# Exploring a minibinder's interface with a DUF3060 protein

The binder covers a surface of short strands and adjoining loops on a DUF3060 domain-containing protein from the Telluria group. Small residues such as glycine, alanine, serine and threonine make up much of this surface, alongside charged and hydrophobic side chains.

Target sequence: MAKRLPARPFLLLMLVLGTAQGETRAEGVGPISVDAKTISVGGNGYHRSFPCNGRKLIVEGSDHVITTSGVCSDVEITGAKNQVDVAIAPQGTLDVAGTLHVVRWKSSGEPKQEISGIDNKVTRVR

Starting binder, a helical design of 80 residues: DEEKKELYEFLLEQLEIFKEGFEIIIEKTKNPEVKKIASALLKFAEMIEEYMKNGGKVFEKVKRYLRAFNMSIVFLSKKL

Here is the predicted structure of the unmutated complex.
Amino acid sequence: MAKRLPARPFLLLMLVLGTAQGETRAEGVGPISVDAKTISVGGNGYHRSFPCNGRKLIVEGSDHVITTSGVCSDVEITGAKNQVDVAIAPQGTLDVAGTLHVVRWKSSGEPKQEISGIDNKVTRVR
Amino acid sequence: DEEKKELYEFLLEQLEIFKEGFEIIIEKTKNPEVKKIASALLKFAEMIEEYMKNGGKVFEKVKRYLRAFNMSIVFLSKKL
Repeated sequence: MAKRLPARPFLLLMLVLGTAQGETRAEGVGPISVDAKTISVGGNGYHRSFPCNGRKLIVEGSDHVITTSGVCSDVEITGAKNQVDVAIAPQGTLDVAGTLHVVRWKSSGEPKQEISGIDNKVTRVR
Repeated sequence: DEEKKELYEFLLEQLEIFKEGFEIIIEKTKNPEVKKIASALLKFAEMIEEYMKNGGKVFEKVKRYLRAFNMSIVFLSKKL
């Protein structure tokens, strides 16, 4: 401890920092697995970015916000209210099942798509 | 086969029970978000039933849809 603030001002500063509710990233719960072939996100509430780099992306559960860099070979999204931004291989697959998902995807080709369930918004972007 | 047919009939029965539950939630809830999610689940159950009745022959797809449906039910439960 190279510097000490007077106890009264320091305590007040710590209280202000401890009560700040602003930009707190919600930490998700559930299993995350990343190996050479697959990125798998389960549970709920993860806000994460992954380098897909030819892997399959699997998102299961709810309230995930997932972005990727690189290109995913295949994408599988299951559950409710997941938000996913992803690039998909030209001969890959996009499989979205459930409710209230928001998926923004891009590809240099025409991946096979299967979109099932209700109120999913699946949009190709540039 | 015969076992797959019996399973489909059982699953259709379960889906009808879930639909009754969603209809009650839709009628009783004062929360517009709950009403929206329950309405979506009611329609999702109907979609799964139609898939199964109209030649949904790939059992893996039925399992896929039911898993997504169950996860959506869990999502609804968090809003109640």

All structures and outcomes here are computed predictions, not measurements. Each round makes one or more replacements in the current lead, the best binder so far.

## Helix 3 and helix 1

Q: Is the Gln14Glu/Arg64Lys/Ser72Thr variant predicted to bind worse than the starting design?

A: No, it is predicted to bind better, and it becomes the current lead. Glu14 forms a salt bridge with target Arg8, where glutamine had no stable partner. Lys64 gives up arginine's contacts with target Glu76, Ile77 and Thr78, keeps the salt bridge to Asp95 and adds one to Glu114. Thr72 retains serine's hydrogen bond to target Thr99, loses the one to Gly79 and rests against Ala80. The binder also shifts, and no single replacement can take the credit.

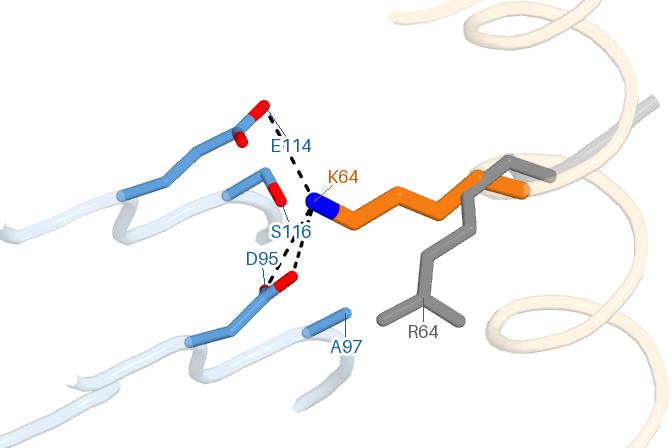
Arg64Lys near target Asp95 and Glu114, with the old binder laid onto the new pose, the old side chain gray, the new one orange and target residues blue. These views use one predicted model apiece and draw its polar contacts as dashes; some don't hold up in repeat predictions, and the text doesn't count them.

Q: True or false: Glu6Val is expected to cost the binder some of its binding.

A: False; predicted binding is retained, and the lead stays unchanged. The pose moves, but neither glutamate nor valine holds a lasting contact with the target.

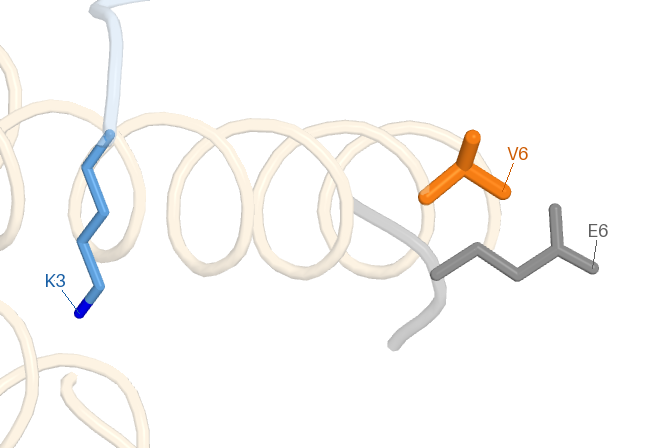
Glu6Val shown with target Lys3.

Q: Does Glu6Ile sacrifice predicted binding strength?

A: No, modelled strength is preserved, and the replacement is not kept. Isoleucine also finds no steady partner, while a shift brings binder Lys79 near the similarly charged target Lys81. Position 6 probably tolerates both replacements because it lies outside the interface.

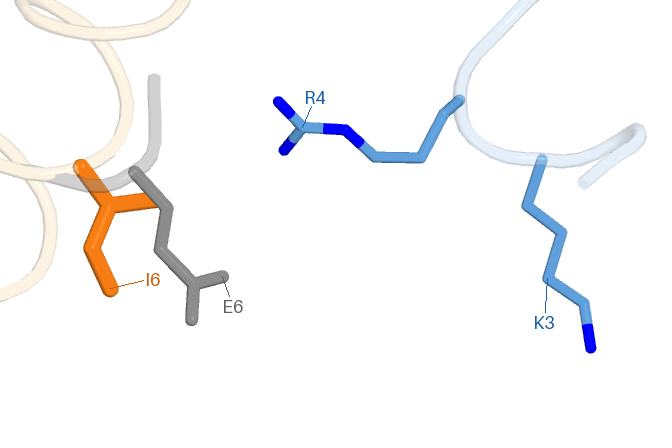
Glu6Ile shown with target Lys3 and Arg4.

## Around target Glu114, Ile118 and Thr99

Q: Is the Lys61Tyr variant predicted to bind worse than the current lead?

A: Yes, far worse in the prediction, and it is dropped. Lys61, on helix 3, only grazes target Glu114, yet the variant cannot be placed reliably on the target. Positive charge near that acidic residue may matter more than the light contact suggests.

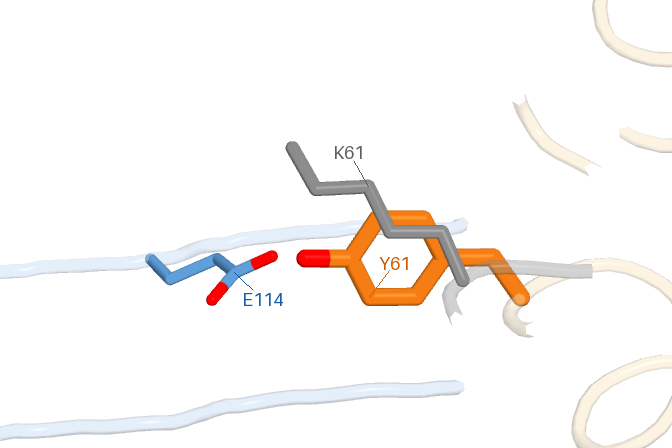
Lys61Tyr beside target Glu114, with the variant laid onto the earlier design's pose.

Q: True or false: Phe44Ile would cost the binder some predicted binding.

A: True, much of the computed binding is lost, so phenylalanine stays. Its ring, on helix 2, lies against target Gly98, Thr99, Gly117 and Ile118, whereas isoleucine yields no dependable arrangement. Glycines leave backbone exposed, which a flat ring plausibly covers better than a branched side chain.

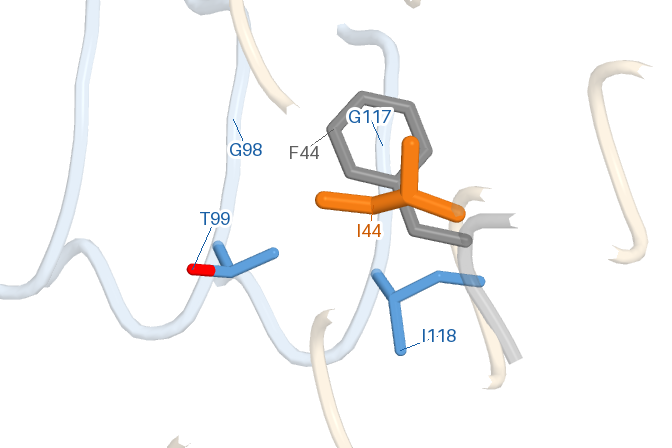
Phe44Ile with target Gly98, Thr99, Gly117 and Ile118.

Q: Does Ala40Asn sacrifice modelled binding strength?

A: No, predicted strength improves, making this the current lead. Alanine on helix 2 simply rests against target Thr99 and Ile118. Asparagine keeps the Ile118 contact and hydrogen-bonds to Thr99, while binder Lys36 gains a salt bridge with target Asp119. A small amide seems well matched to this partly polar patch.

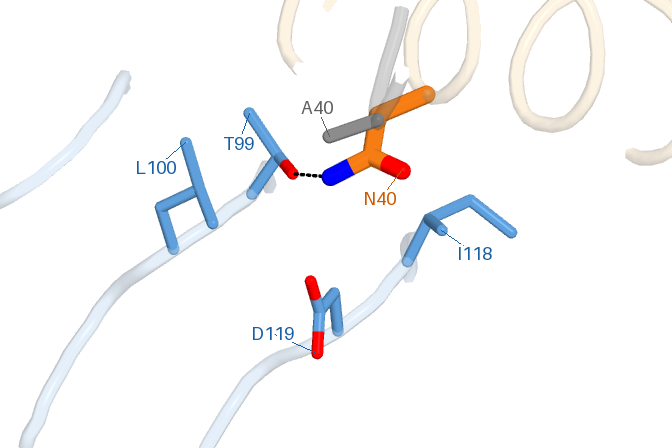
Ala40Asn with target Thr99, Leu100, Ile118 and Asp119.

## Along helices 2 and 3

Q: Is the Lys64Glu/Arg67Leu/Lys78Met variant expected to bind worse than the current lead?

A: Yes, it is predicted to be far worse, and it is discarded. In the lead, Lys64 pairs with target Asp95 and Glu114, Arg67 pairs with target Glu60, and Lys78 brushes target Asn44 and Ser62. The variant has no convincing placement. Removing positive charge opposite acidic residues is a likely cause, though this round cannot separate the replacements.

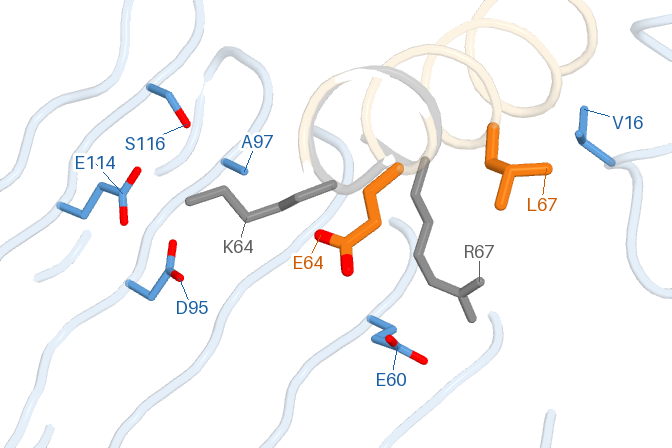
Lys64Glu/Arg67Leu with target Glu60, Asp95 and Glu114, the variant laid onto the earlier design's pose.

Q: True or false: Ile73Met is predicted to weaken the binder's hold on the target.

A: False; expected binding is about the same, and the lead stands. Isoleucine on helix 3 has no persistent target contact, and the longer, flexible methionine only just reaches target Leu12.

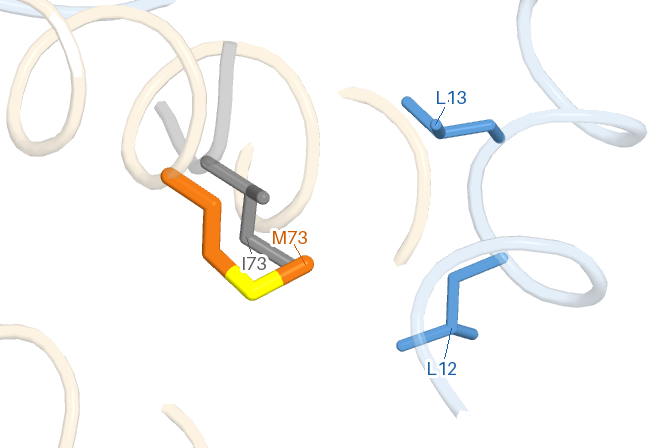
Ile73Met with target Leu12 and Leu13.

Q: Does Ile37Gln sacrifice computed binding strength?

A: Yes, predicted strength falls sharply, so isoleucine stays. Ile37 on helix 2 makes only glancing contact with target Leu100, yet glutamine leaves the binder's placement uncertain. That contact alone does not explain so large a loss.

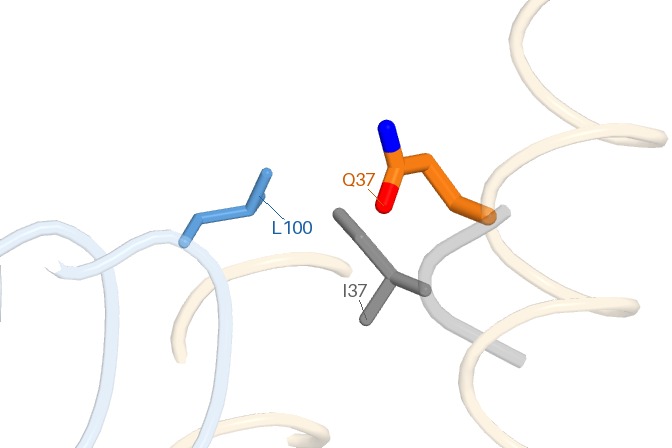
Ile37Gln beside target Leu100.

Q: Is the Phe44Tyr/Tyr65His/Arg67Gly variant predicted to bind worse than the current lead?

A: Yes, modelled binding is far worse, and none of these is kept. In the lead, Phe44 covers target Gly98 and Gly117, Tyr65 meets target Ser116, and Arg67 pairs with target Glu60. No reliable complex emerges for the variant. The added hydroxyl, the smaller ring, the lost charge or glycine's tendency to loosen helices could each contribute.

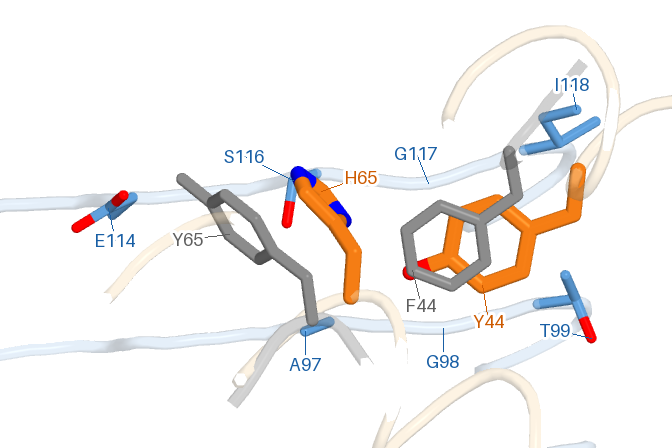
Phe44Tyr/Tyr65His with target Gly98, Ser116, Gly117 and their neighbours.

Q: True or false: Ile73Tyr is expected to cost the binder some of its binding.

A: False; it gains predicted binding and becomes the current lead. Neither isoleucine nor tyrosine contacts the target steadily, but the binder repositions. Its Glu33, Asn40 and Leu41 gain packing against target Lys81, Thr99 and Gly98, respectively. Meanwhile, binder Lys64 loses its salt bridges to target Asp95 and Glu114, and binder Tyr65 leaves target Ser116. The benefit appears indirect, perhaps from the bulky ring changing how the helices sit.

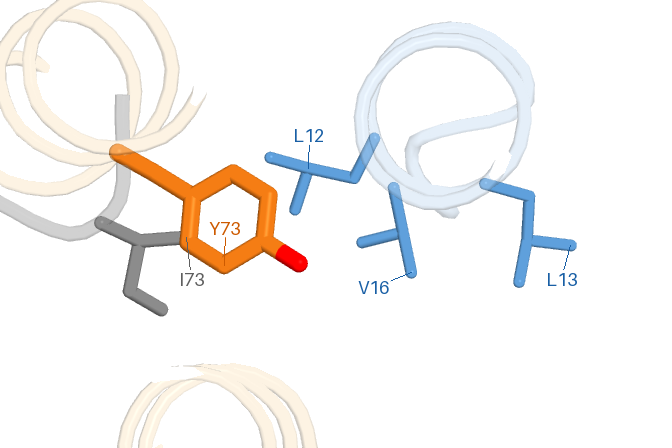
Ile73Tyr with target Leu12, Leu13 and Val16.

Q: Does Phe44Asn sacrifice predicted binding strength?

A: Yes, a great deal of modelled strength is sacrificed, and phenylalanine remains. The ring now spans target Ala97, Gly98, Ser116 and Gly117, while the small, polar asparagine gives no trustworthy pose. Together with the isoleucine result, this suggests that the patch needs a broad, nonpolar face.

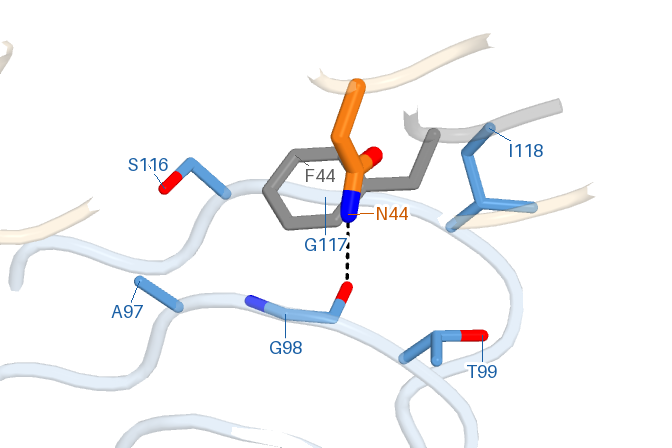
Phe44Asn with target Ala97, Gly98, Ser116 and Gly117.

## Around target Glu60 and Asp63

Q: Is the Arg67Met variant expected to bind worse than the current lead?

A: Yes, predicted binding is far worse, so arginine stays. Arg67 both lies against target Glu60 and forms a salt bridge with it. Methionine is long but uncharged and holds no target contact. This isolated replacement points to the charge pair as important, consistent with the combined rounds that put leucine or glycine here.

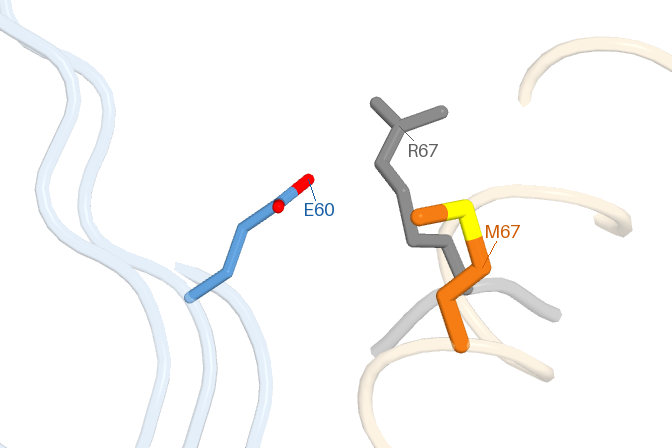
Arg67Met beside target Glu60.

Q: True or false: Phe75His would cost the binder some predicted binding.

A: True, computed binding declines, and the lead is unchanged. Phe75 on helix 3 rests on target Asn44, Ser62 and Asp63; histidine hydrogen-bonds to Asn44 and Asp63. As the pose shifts, target Asp63 gains a salt bridge with binder Lys79 but also an acidic neighbour in binder Glu33. Binder Met71 and Thr72 lose hydrogen bonds, and binder Arg67 loses its packing against target Glu60. The new polar contacts apparently do not repay these losses.

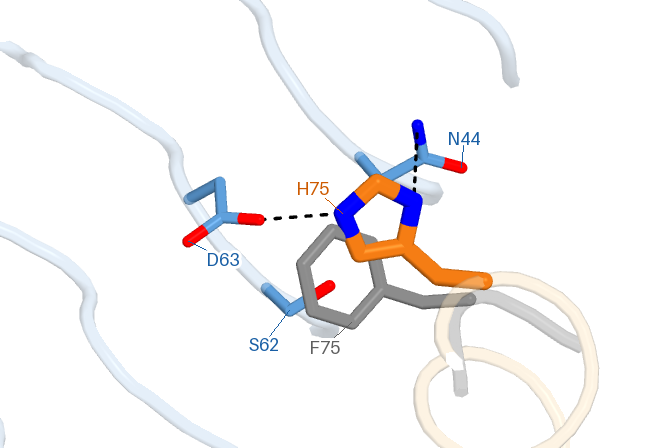
Phe75His with target Asn44, Ser62 and Asp63.

## Helix 1 and the middle of helix 3

Q: Does Glu13Ala sacrifice modelled binding strength?

A: No, predicted strength is preserved, though the replacement is not carried forward. Neither side chain at this helix 1 position engages the target consistently, which probably explains the indifference.

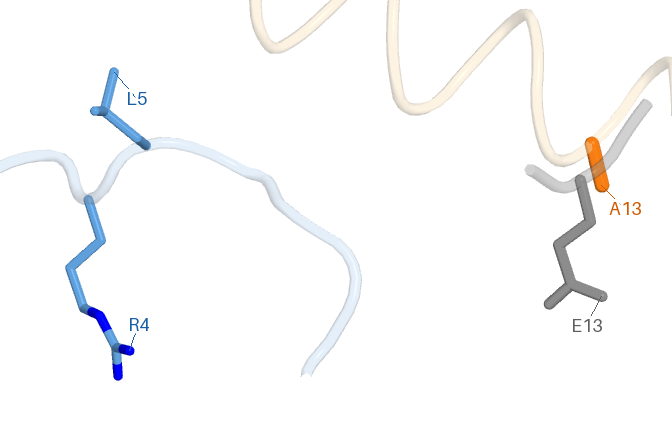
Glu13Ala with target Arg4 and Leu5.

Q: Is the Ile17Tyr/Tyr65Trp/Met71Leu variant predicted to bind worse than the current lead?

A: Yes, far worse by prediction, and it is set aside. Position 17 trades target Pro9 for Arg8, and position 65 leaves target Thr78 and Ala97 to hydrogen-bond with Ser116. Met71 reaches across target Gly42, Gly43, Asn44, Glu60 and Gly61, whereas leucine meets Glu60 and Thr78. Binder Phe44 and Thr72 also lose contacts. Branched leucine may fit the glycine-rich patch poorly, but its effect is not isolated.

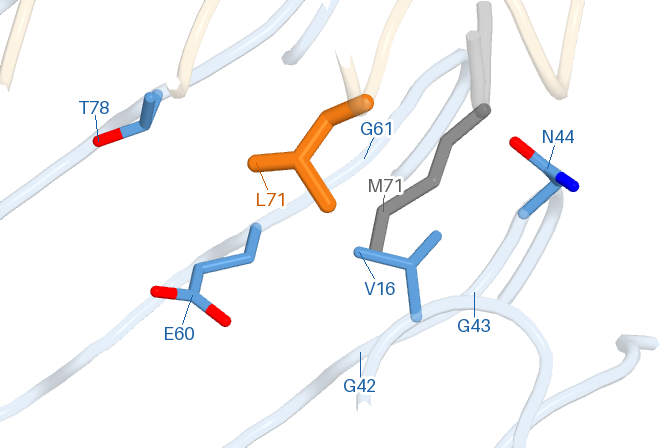
Met71Leu with target Gly42, Gly43, Asn44, Glu60, Gly61 and Thr78.

Q: True or false: Ala68Leu is predicted to weaken the binder's hold on the target.

A: False; expected binding is retained, and the lead keeps alanine. Leucine extends alanine's contact with target Thr78 to Gly79 and Gly98. In the shifted pose, binder Ile37 meets target Ala80, binder Phe44 leaves target Ala97 and Gly98, and target Asp95 pairs with binder Lys64 instead of Lys61. Gains and losses seem to cancel.

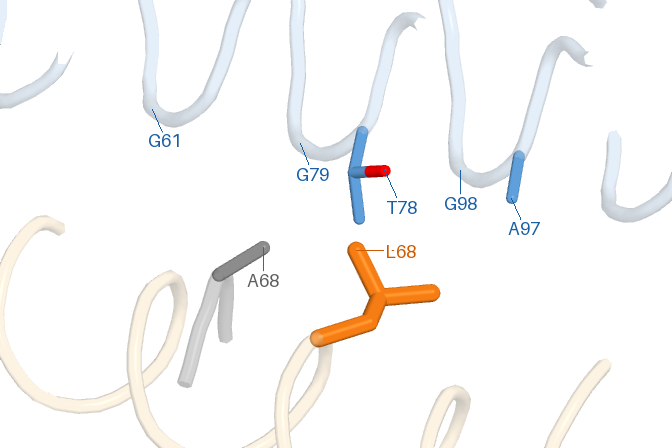
Ala68Leu with target Thr78, Gly79, Ala97 and Gly98.

## The whole interface

The best design overall carries Gln14Glu/Ala40Asn/Arg64Lys/Ser72Thr/Ile73Tyr. It is predicted to bind far better than the starting design, with a confidently modelled interface.

Final sequence: DEEKKELYEFLLEELEIFKEGFEIIIEKTKNPEVKKIASNLLKFAEMIEEYMKNGGKVFEKVKKYLRAFNMTYVFLSKKL

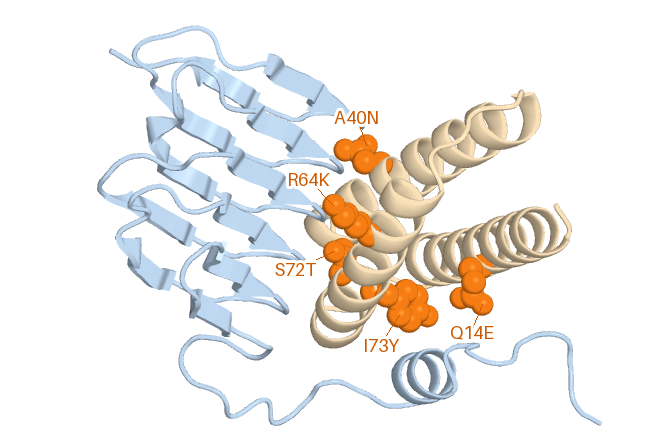
The final complex, with the target pale blue, the binder pale orange and side chains that differ from the start as orange spheres.

The predictions favor an interface carried by binder helices 2 and 3. They prefer phenylalanine at position 44 over target Gly98 and Gly117, and at 75 against target Asn44, Ser62 and Asp63. Asparagine at 40 supplies hydrogen bonds to target Thr99 and Asp119. Isoleucine at 37 and tyrosine at 73 are also favored, for reasons their direct contacts leave unclear.

Positive side chains meet the target's acidic residues: binder Arg67 pairs with target Glu60, Lys61 with target Asp95 and Glu114, Lys64 with target Glu76, and Lys36 with target Asp119. Single replacements support the importance of binder Arg67 and Lys61. Binder Tyr65 and Met71 add packing, though they are tested only in combination.

The changes to avoid, on these predictions, are removing the binder's positive charge at 61 or 67, giving up the phenyl ring at 44 or 75, and putting polar glutamine at 37.